User: The target is a DUF5666 domain-containing protein from Lacibacter.

Target sequence: MKPLFIPLLISFLFLGLTSRSQSVTEKDFRLMIDGKIYSDTVNLITVSDLLKMKTVTVNFTWINVKSLVIYYQPAFCEASIQRCTTNILCNDAKDLTKKMKPGDIVGISADEAVNRQGVKVYIKEVFFRIK

Starting nanobody, numbered sequentially: QVQLQESGGGLVQAGGSLRLSCAASGRNFRIVGMGWYRQAPGKERELVATIFSAGIILYADSVRGRFTIARDNAKNTVYLQMNSLNPEDTAVYYCNAFVIDLETVIISKYWGQGTQVTVSS

Here is the predicted structure of the unmutated complex.
Amino acid sequence: MKPLFIPLLISFLFLGLTSRSQSVTEKDFRLMIDGKIYSDTVNLITVSDLLKMKTVTVNFTWINVKSLVIYYQPAFCEASIQRCTTNILCNDAKDLTKKMKPGDIVGISADEAVNRQGVKVYIKEVFFRIK
Amino acid sequence: QVQLQESGGGLVQAGGSLRLSCAASGRNFRIVGMGWYRQAPGKERELVATIFSAGIILYADSVRGRFTIARDNAKNTVYLQMNSLNPEDTAVYYCNAFVIDLETVIISKYWGQGTQVTVSS
Repeated sequence: MKPLFIPLLISFLFLGLTSRSQSVTEKDFRLMIDGKIYSDTVNLITVSDLLKMKTVTVNFTWINVKSLVIYYQPAFCEASIQRCTTNILCNDAKDLTKKMKPGDIVGISADEAVNRQGVKVYIKEVFFRIK
Repeated sequence: QVQLQESGGGLVQAGGSLRLSCAASGRNFRIVGMGWYRQAPGKERELVATIFSAGIILYADSVRGRFTIARDNAKNTVYLQMNSLNPEDTAVYYCNAFVIDLETVIISKYWGQGTQVTVSS
């Protein structure tokens, strides 16, 4: 016979009380393309798969992507920029994507993204190298 | 607004080396990509090397293995180490940057004024 106390309930309460919440900062924001997070280094991709990409969002749902900018850096020519006026990759961007060749670099970024207060925030770009 | 300041150009003998620097200055900005283009007389401007914020580097084939681009993030400065120079490397070298203004989140392209590199035979 043991007058055993039930420490599990107290342990759960203490664990809950000692949990620390960490504030979200701009370094935590990651672009998602069709719901996928890409490496923050180089991502290898084909033109065909890049052309299938549609919707750019952020891994925190209260961050609204309002517009996009796509960087096109050919290996031997001057870089160019294409803007889209929504979070959907636009036809003008797809037209540039079709001209890409193996070794070219493509960057996708939010041109404008805002938090709950409508304040603009920065989200790290996603870079691809065409294979 | 961001300003690019280039330095390190000059005259060098074939087989020699030069190091170019380009410093970006301004308020509340982030570099997306930074590097060099060059233009020889009578030729179109061409990419030499670019380093992106993710650390991705792109070299023109004509300079691969001879030129090295590096970035000092604390100084917002990129360096181009140019080794084994030959007369075909003679050109005006232009610093270029894609920059995000962190206050407005507007992305802009900036050019330096150019620095002459002359490689004598």

All structures and outcomes here are computed rather than measured, with each replacement judged by how a model rates the predicted interface.

What does I100M do in the first round?

Model: It is predicted to impair binding. Ile100 in CDR3 rests against the target's Tyr122, whereas the methionine variant cannot be placed reliably. A compact, branched side chain may suit that ring better than a flexible one.

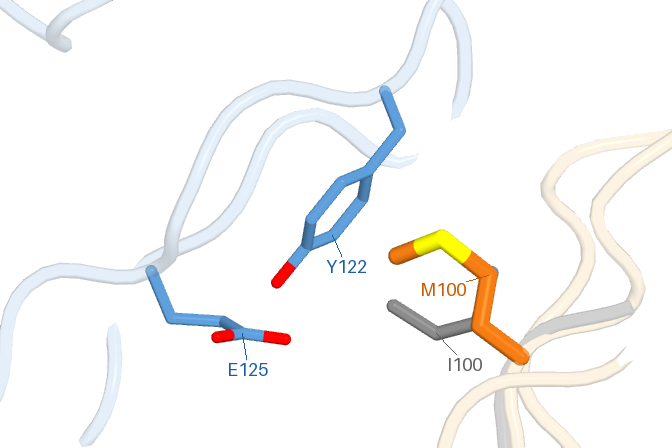
I100M overlaid on the earlier pose near Tyr122 and Glu125, with the old side chain gray, the new one orange and target residues blue. Only one of the repeated predictions is pictured each time, with dashes for its possible hydrogen bonds; the description keeps to bonds found in a majority of the models.

User: What about I56E in CDR2?

Model: Predicted affinity falls. Ile56 lies against the target's Thr41, Val42 and Phe127, and with glutamate the binding pose becomes uncertain. Burying a charge on this largely nonpolar patch is probably costly.

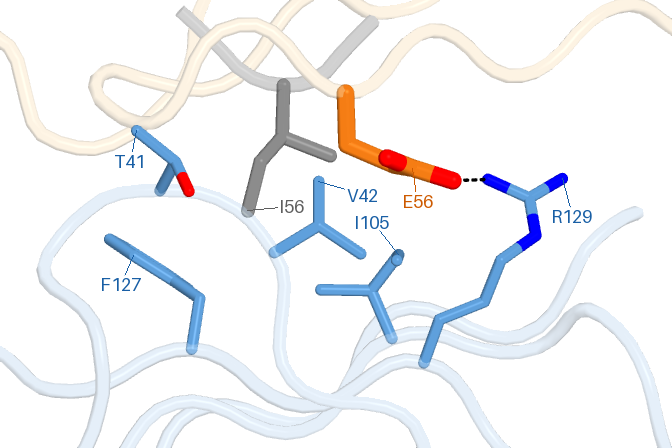
I56E beside target residues Thr41, Val42, Ile105, Phe127 and Arg129.

User: And F52P, in the same loop?

Model: It is predicted to be severely damaging. Phe52 spans the target's Gln73, Ile105 and Phe127, and no dependable complex emerges with proline. Losing the broad ring and constraining the backbone could both contribute.

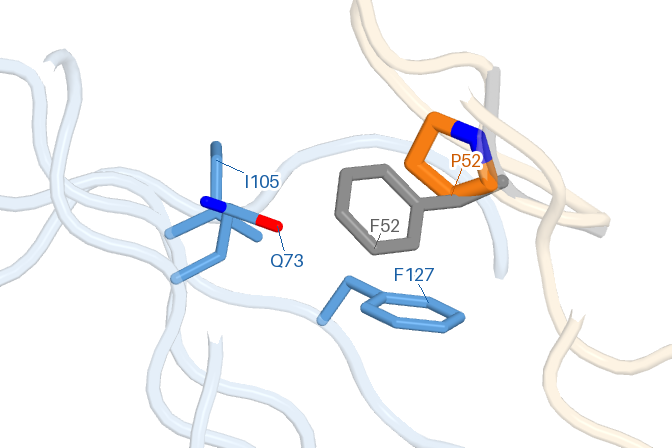
F52P overlaid on the earlier pose near target residues Gln73, Ile105 and Phe127.

User: How does L58I fare?

Model: It ranks lower. Leu58 in CDR2 touches the target's Gln73, while the isoleucine variant has no trustworthy pose. Both are equally hydrophobic, so branching next to the backbone may be the difficulty.

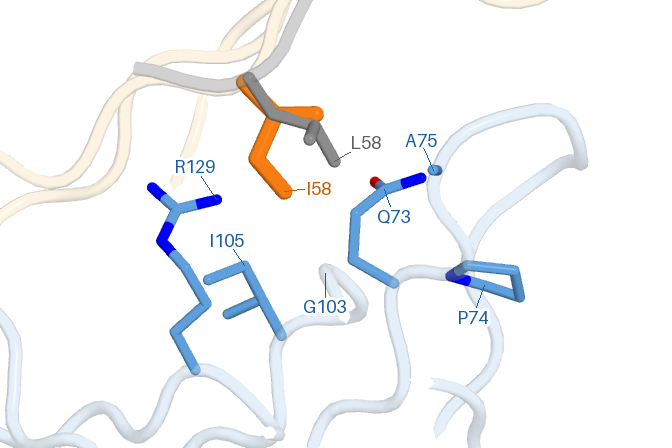
L58I with target residues including Gln73, Ala75 and Ile105.

User: What happens with R30P in CDR1?

Model: The predicted effect is negative, so the starting nanobody is still the current lead. Arg30 leans on the target's Tyr122, and with proline the model cannot settle on a placement. Proline lacks arginine's reach and may also distort the loop.

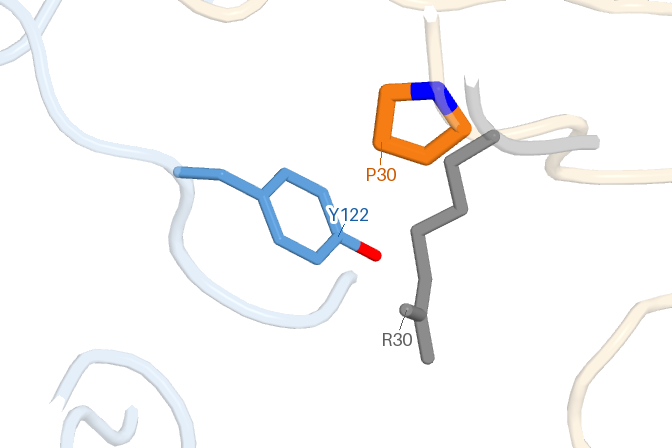
R30P overlaid on the earlier pose beside the target's Tyr122.

User: What does A54N change in CDR2?

Model: It is predicted to be tolerated, without a gain, and is not kept. Asparagine preserves alanine's contact with the target's Phe127 and adds a hydrogen bond to the Thr41 backbone. The binder's Ile56 loses touch with Phe127, however, which may offset the new bond.

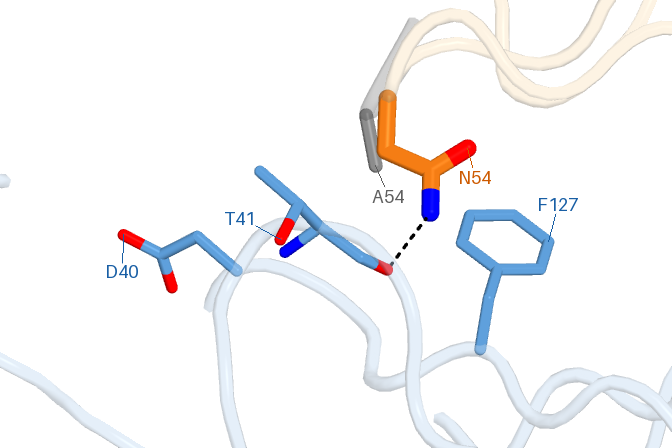
A54N with target residues Asp40, Thr41 and Phe127.

User: How about L102M in CDR3?

Model: Predicted affinity rises, and this becomes the current lead. Leu102 has no consistent partner, but methionine reaches the target's Tyr122, plausibly because its longer, pliable chain can settle against the ring. Elsewhere, the binder's Ile56 gains contact with the target's Ile105, while the binder's Lys109 loses its hydrogen bond to the Ala79 backbone.

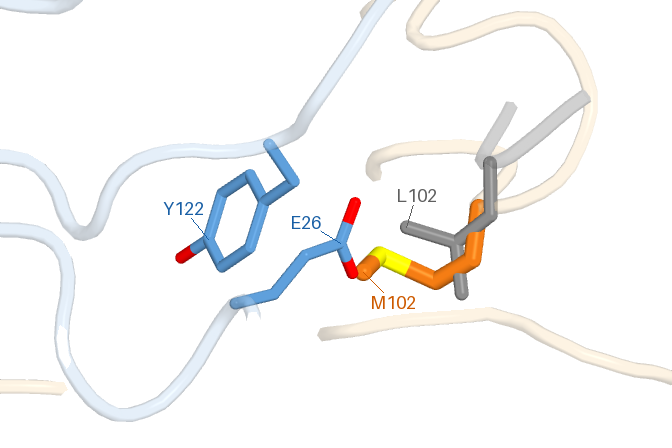
L102M with target residues Glu26 and Tyr122.

User: What does T50V do on that background?

Model: The ranking is essentially unchanged, so threonine stays. Thr50 in CDR2 only grazes the target's Gln73, and valine sits more snugly against it. Trading a hydroxyl for a methyl seems to offer little beside this polar partner.

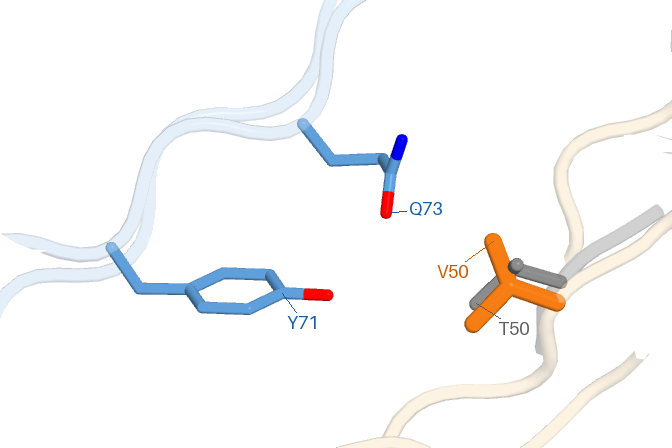
T50V with target residues Tyr71 and Gln73.

User: And I107M in CDR3?

Model: It is predicted to improve binding and is carried forward. In the current lead, Ile107 touches the target's Val69. Met107 gives that up but makes a backbone hydrogen bond to Arg83, a bond also present in the starting design. The unbranched side chain may let the backbone sit better, though the contacts do not fully explain the gain.

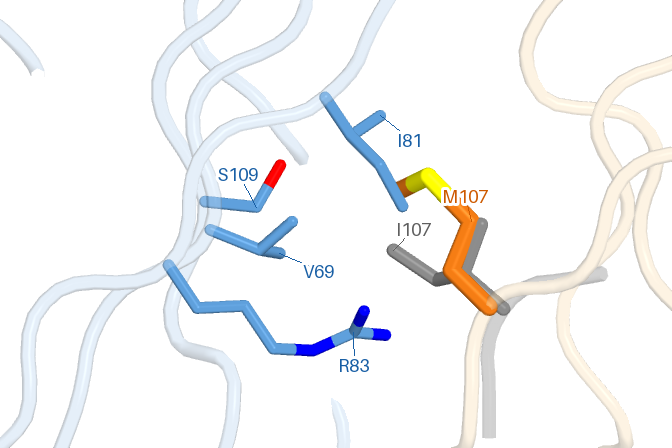
I107M with target residues Val69, Ile81, Arg83 and Ser109.

User: What about I106K next door?

Model: This replacement is predicted to be advantageous and joins the current lead. Ile106 makes no lasting contact with the target. Lysine lies along the target's Asp111, forms a salt bridge with it and hydrogen-bonds to its backbone. A long, positive side chain appears well matched to this acidic site.

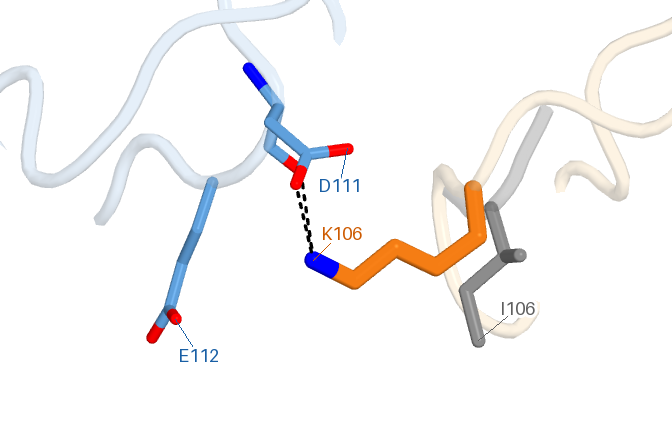
I106K with target residues Asp111 and Glu112.

User: How does V32S in CDR1 compare?

Model: It ranks higher and is kept. Val32 touches the target's Tyr71 and Glu125. Serine retains the Tyr71 contact and hydrogen-bonds to Glu125, which valine's side chain cannot do. The binder's Phe98 also picks up the target's Ser80, and Met107 picks up Tyr71, suggesting a closer fit around the smaller residue.

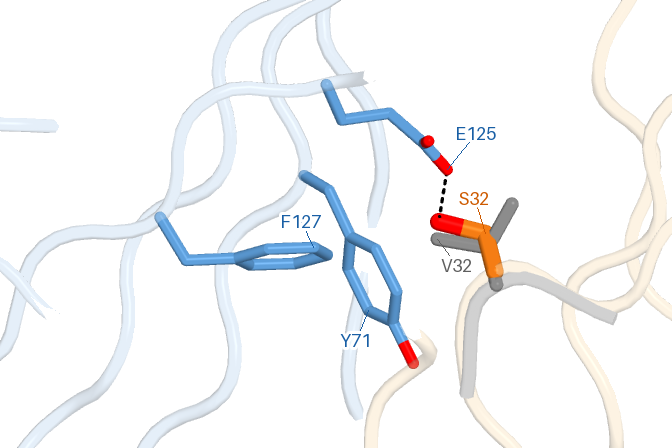
V32S with target residues Tyr71, Glu125 and Phe127.

User: What if that position then changes by S32Y?

Model: Predicted affinity falls sharply. Serine fits against the target's Tyr71 while bonding to Glu125, but the tyrosine variant has no reliable docking arrangement. Tyrosine also carries a hydroxyl, so its bulk is the likely problem.

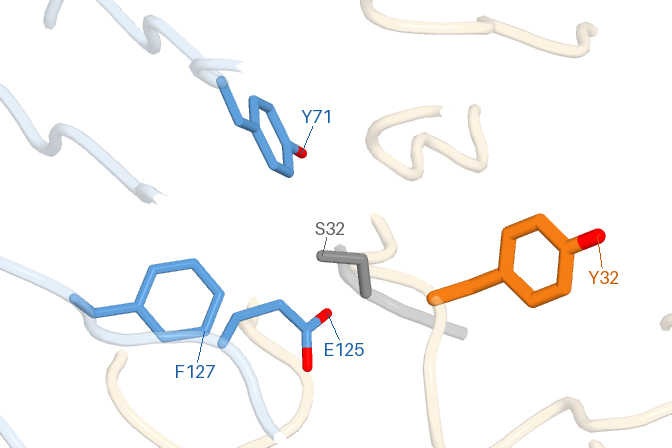
S32Y overlaid on the earlier pose near target residues Tyr71, Glu125 and Phe127.

User: With Ser32 retained, what does S53N do in CDR2?

Model: The predicted effect is strongly negative. Ser53 only brushes the target's Glu125 and Phe127, and asparagine skims those and Tyr122. Within the binder, Thr50 gains contact with the target's Gln73, but Ser32 loses Tyr71 and Phe98 loses Ser80. The larger residue may nudge the interface out of place, although these shifts hardly explain so large a drop.

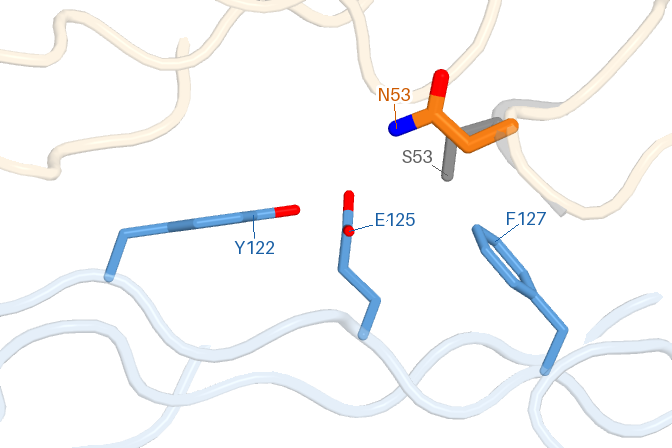
S53N with target residues Tyr122, Glu125 and Phe127.

User: And G33K in CDR1?

Model: It ranks far lower. Gly33 sits just within reach of the target's Tyr71, and with lysine the predicted pose is unreliable. There is probably no room for a long, charged side chain, so even a residue with little contact can matter.

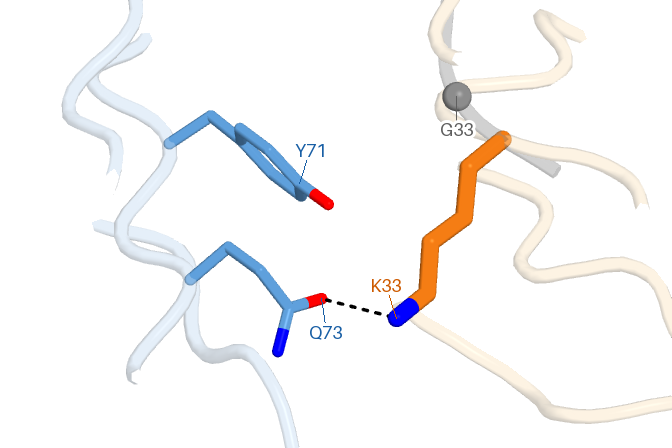
G33K with target residues Tyr71 and Gln73.

User: What comes of I57V in CDR2?

Model: Predicted binding holds about level, and isoleucine stays. Both residues hydrogen-bond to the target's Arg129 through their own backbone, which probably explains why trimming the side chain matters little.

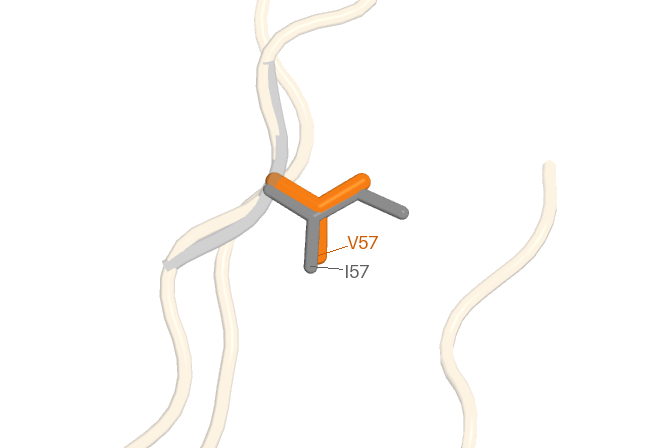
I57V, with no target residue close enough to be drawn.

User: How does L58M do?

Model: It is predicted to be neutral and is not adopted. In the current lead, Leu58 touches the target's Ala75, while methionine reaches both Ala75 and Gln73 without evident benefit. Neither residue branches next to the backbone, which fits the proposed explanation for isoleucine's poorer result, though that came in an earlier design.

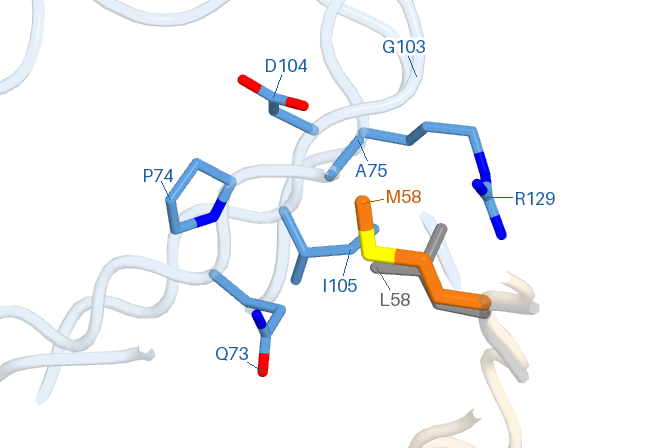
L58M with target residues including Gln73, Ala75 and Ile105.

User: Which design ranks best overall?

Model: The one carrying V32S/L102M/I106K/I107M, which ranks far above the start and has a confidently predicted interface.

Its sequence is: QVQLQESGGGLVQAGGSLRLSCAASGRNFRISGMGWYRQAPGKERELVATIFSAGIILYADSVRGRFTIARDNAKNTVYLQMNSLNPEDTAVYYCNAFVIDMETVKMSKYWGQGTQVTVSS

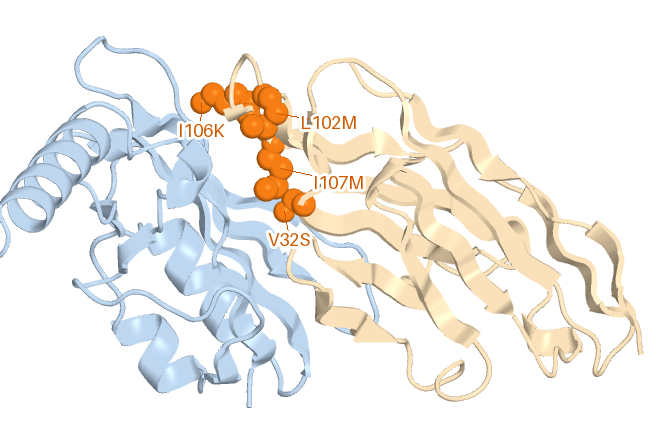
The final complex, with the target pale blue, the binder pale orange and the changed side chains as orange spheres.

User: What does this target want from a binder?

Model: The predictions favor nonpolar cover for the target's strand residues Tyr71, Ile105 and Phe127, supplied by aromatic Phe52 and Phe98 and aliphatic Ile56. The target's loop residue Tyr122 gathers the binder's Arg30, Ile100, Met102 and Val105. Methionine is favored at binder positions 102 and 107, but not at 100.

Around these patches, the predictions favor partners for the target's acids: a small hydrogen-bonding residue at 32 for Glu125, and lysine at 106 for Asp111. Lys109 pairs with the target's Glu78, and framework residues Tyr37, Leu47 and Trp111 contact the stretch from Gln73 to Ala79, though none of these four is varied here. Binder positions 57 and 107 add backbone hydrogen bonds to Arg129 and Arg83.

The predictions argue against added bulk at binder positions 32, 33 and 53, a negative charge at 56, proline at 30 or 52, and isoleucine at 58. The modest replacements at 50, 54 and 57, and methionine at 58, are predicted to be tolerated but bring no clear gain.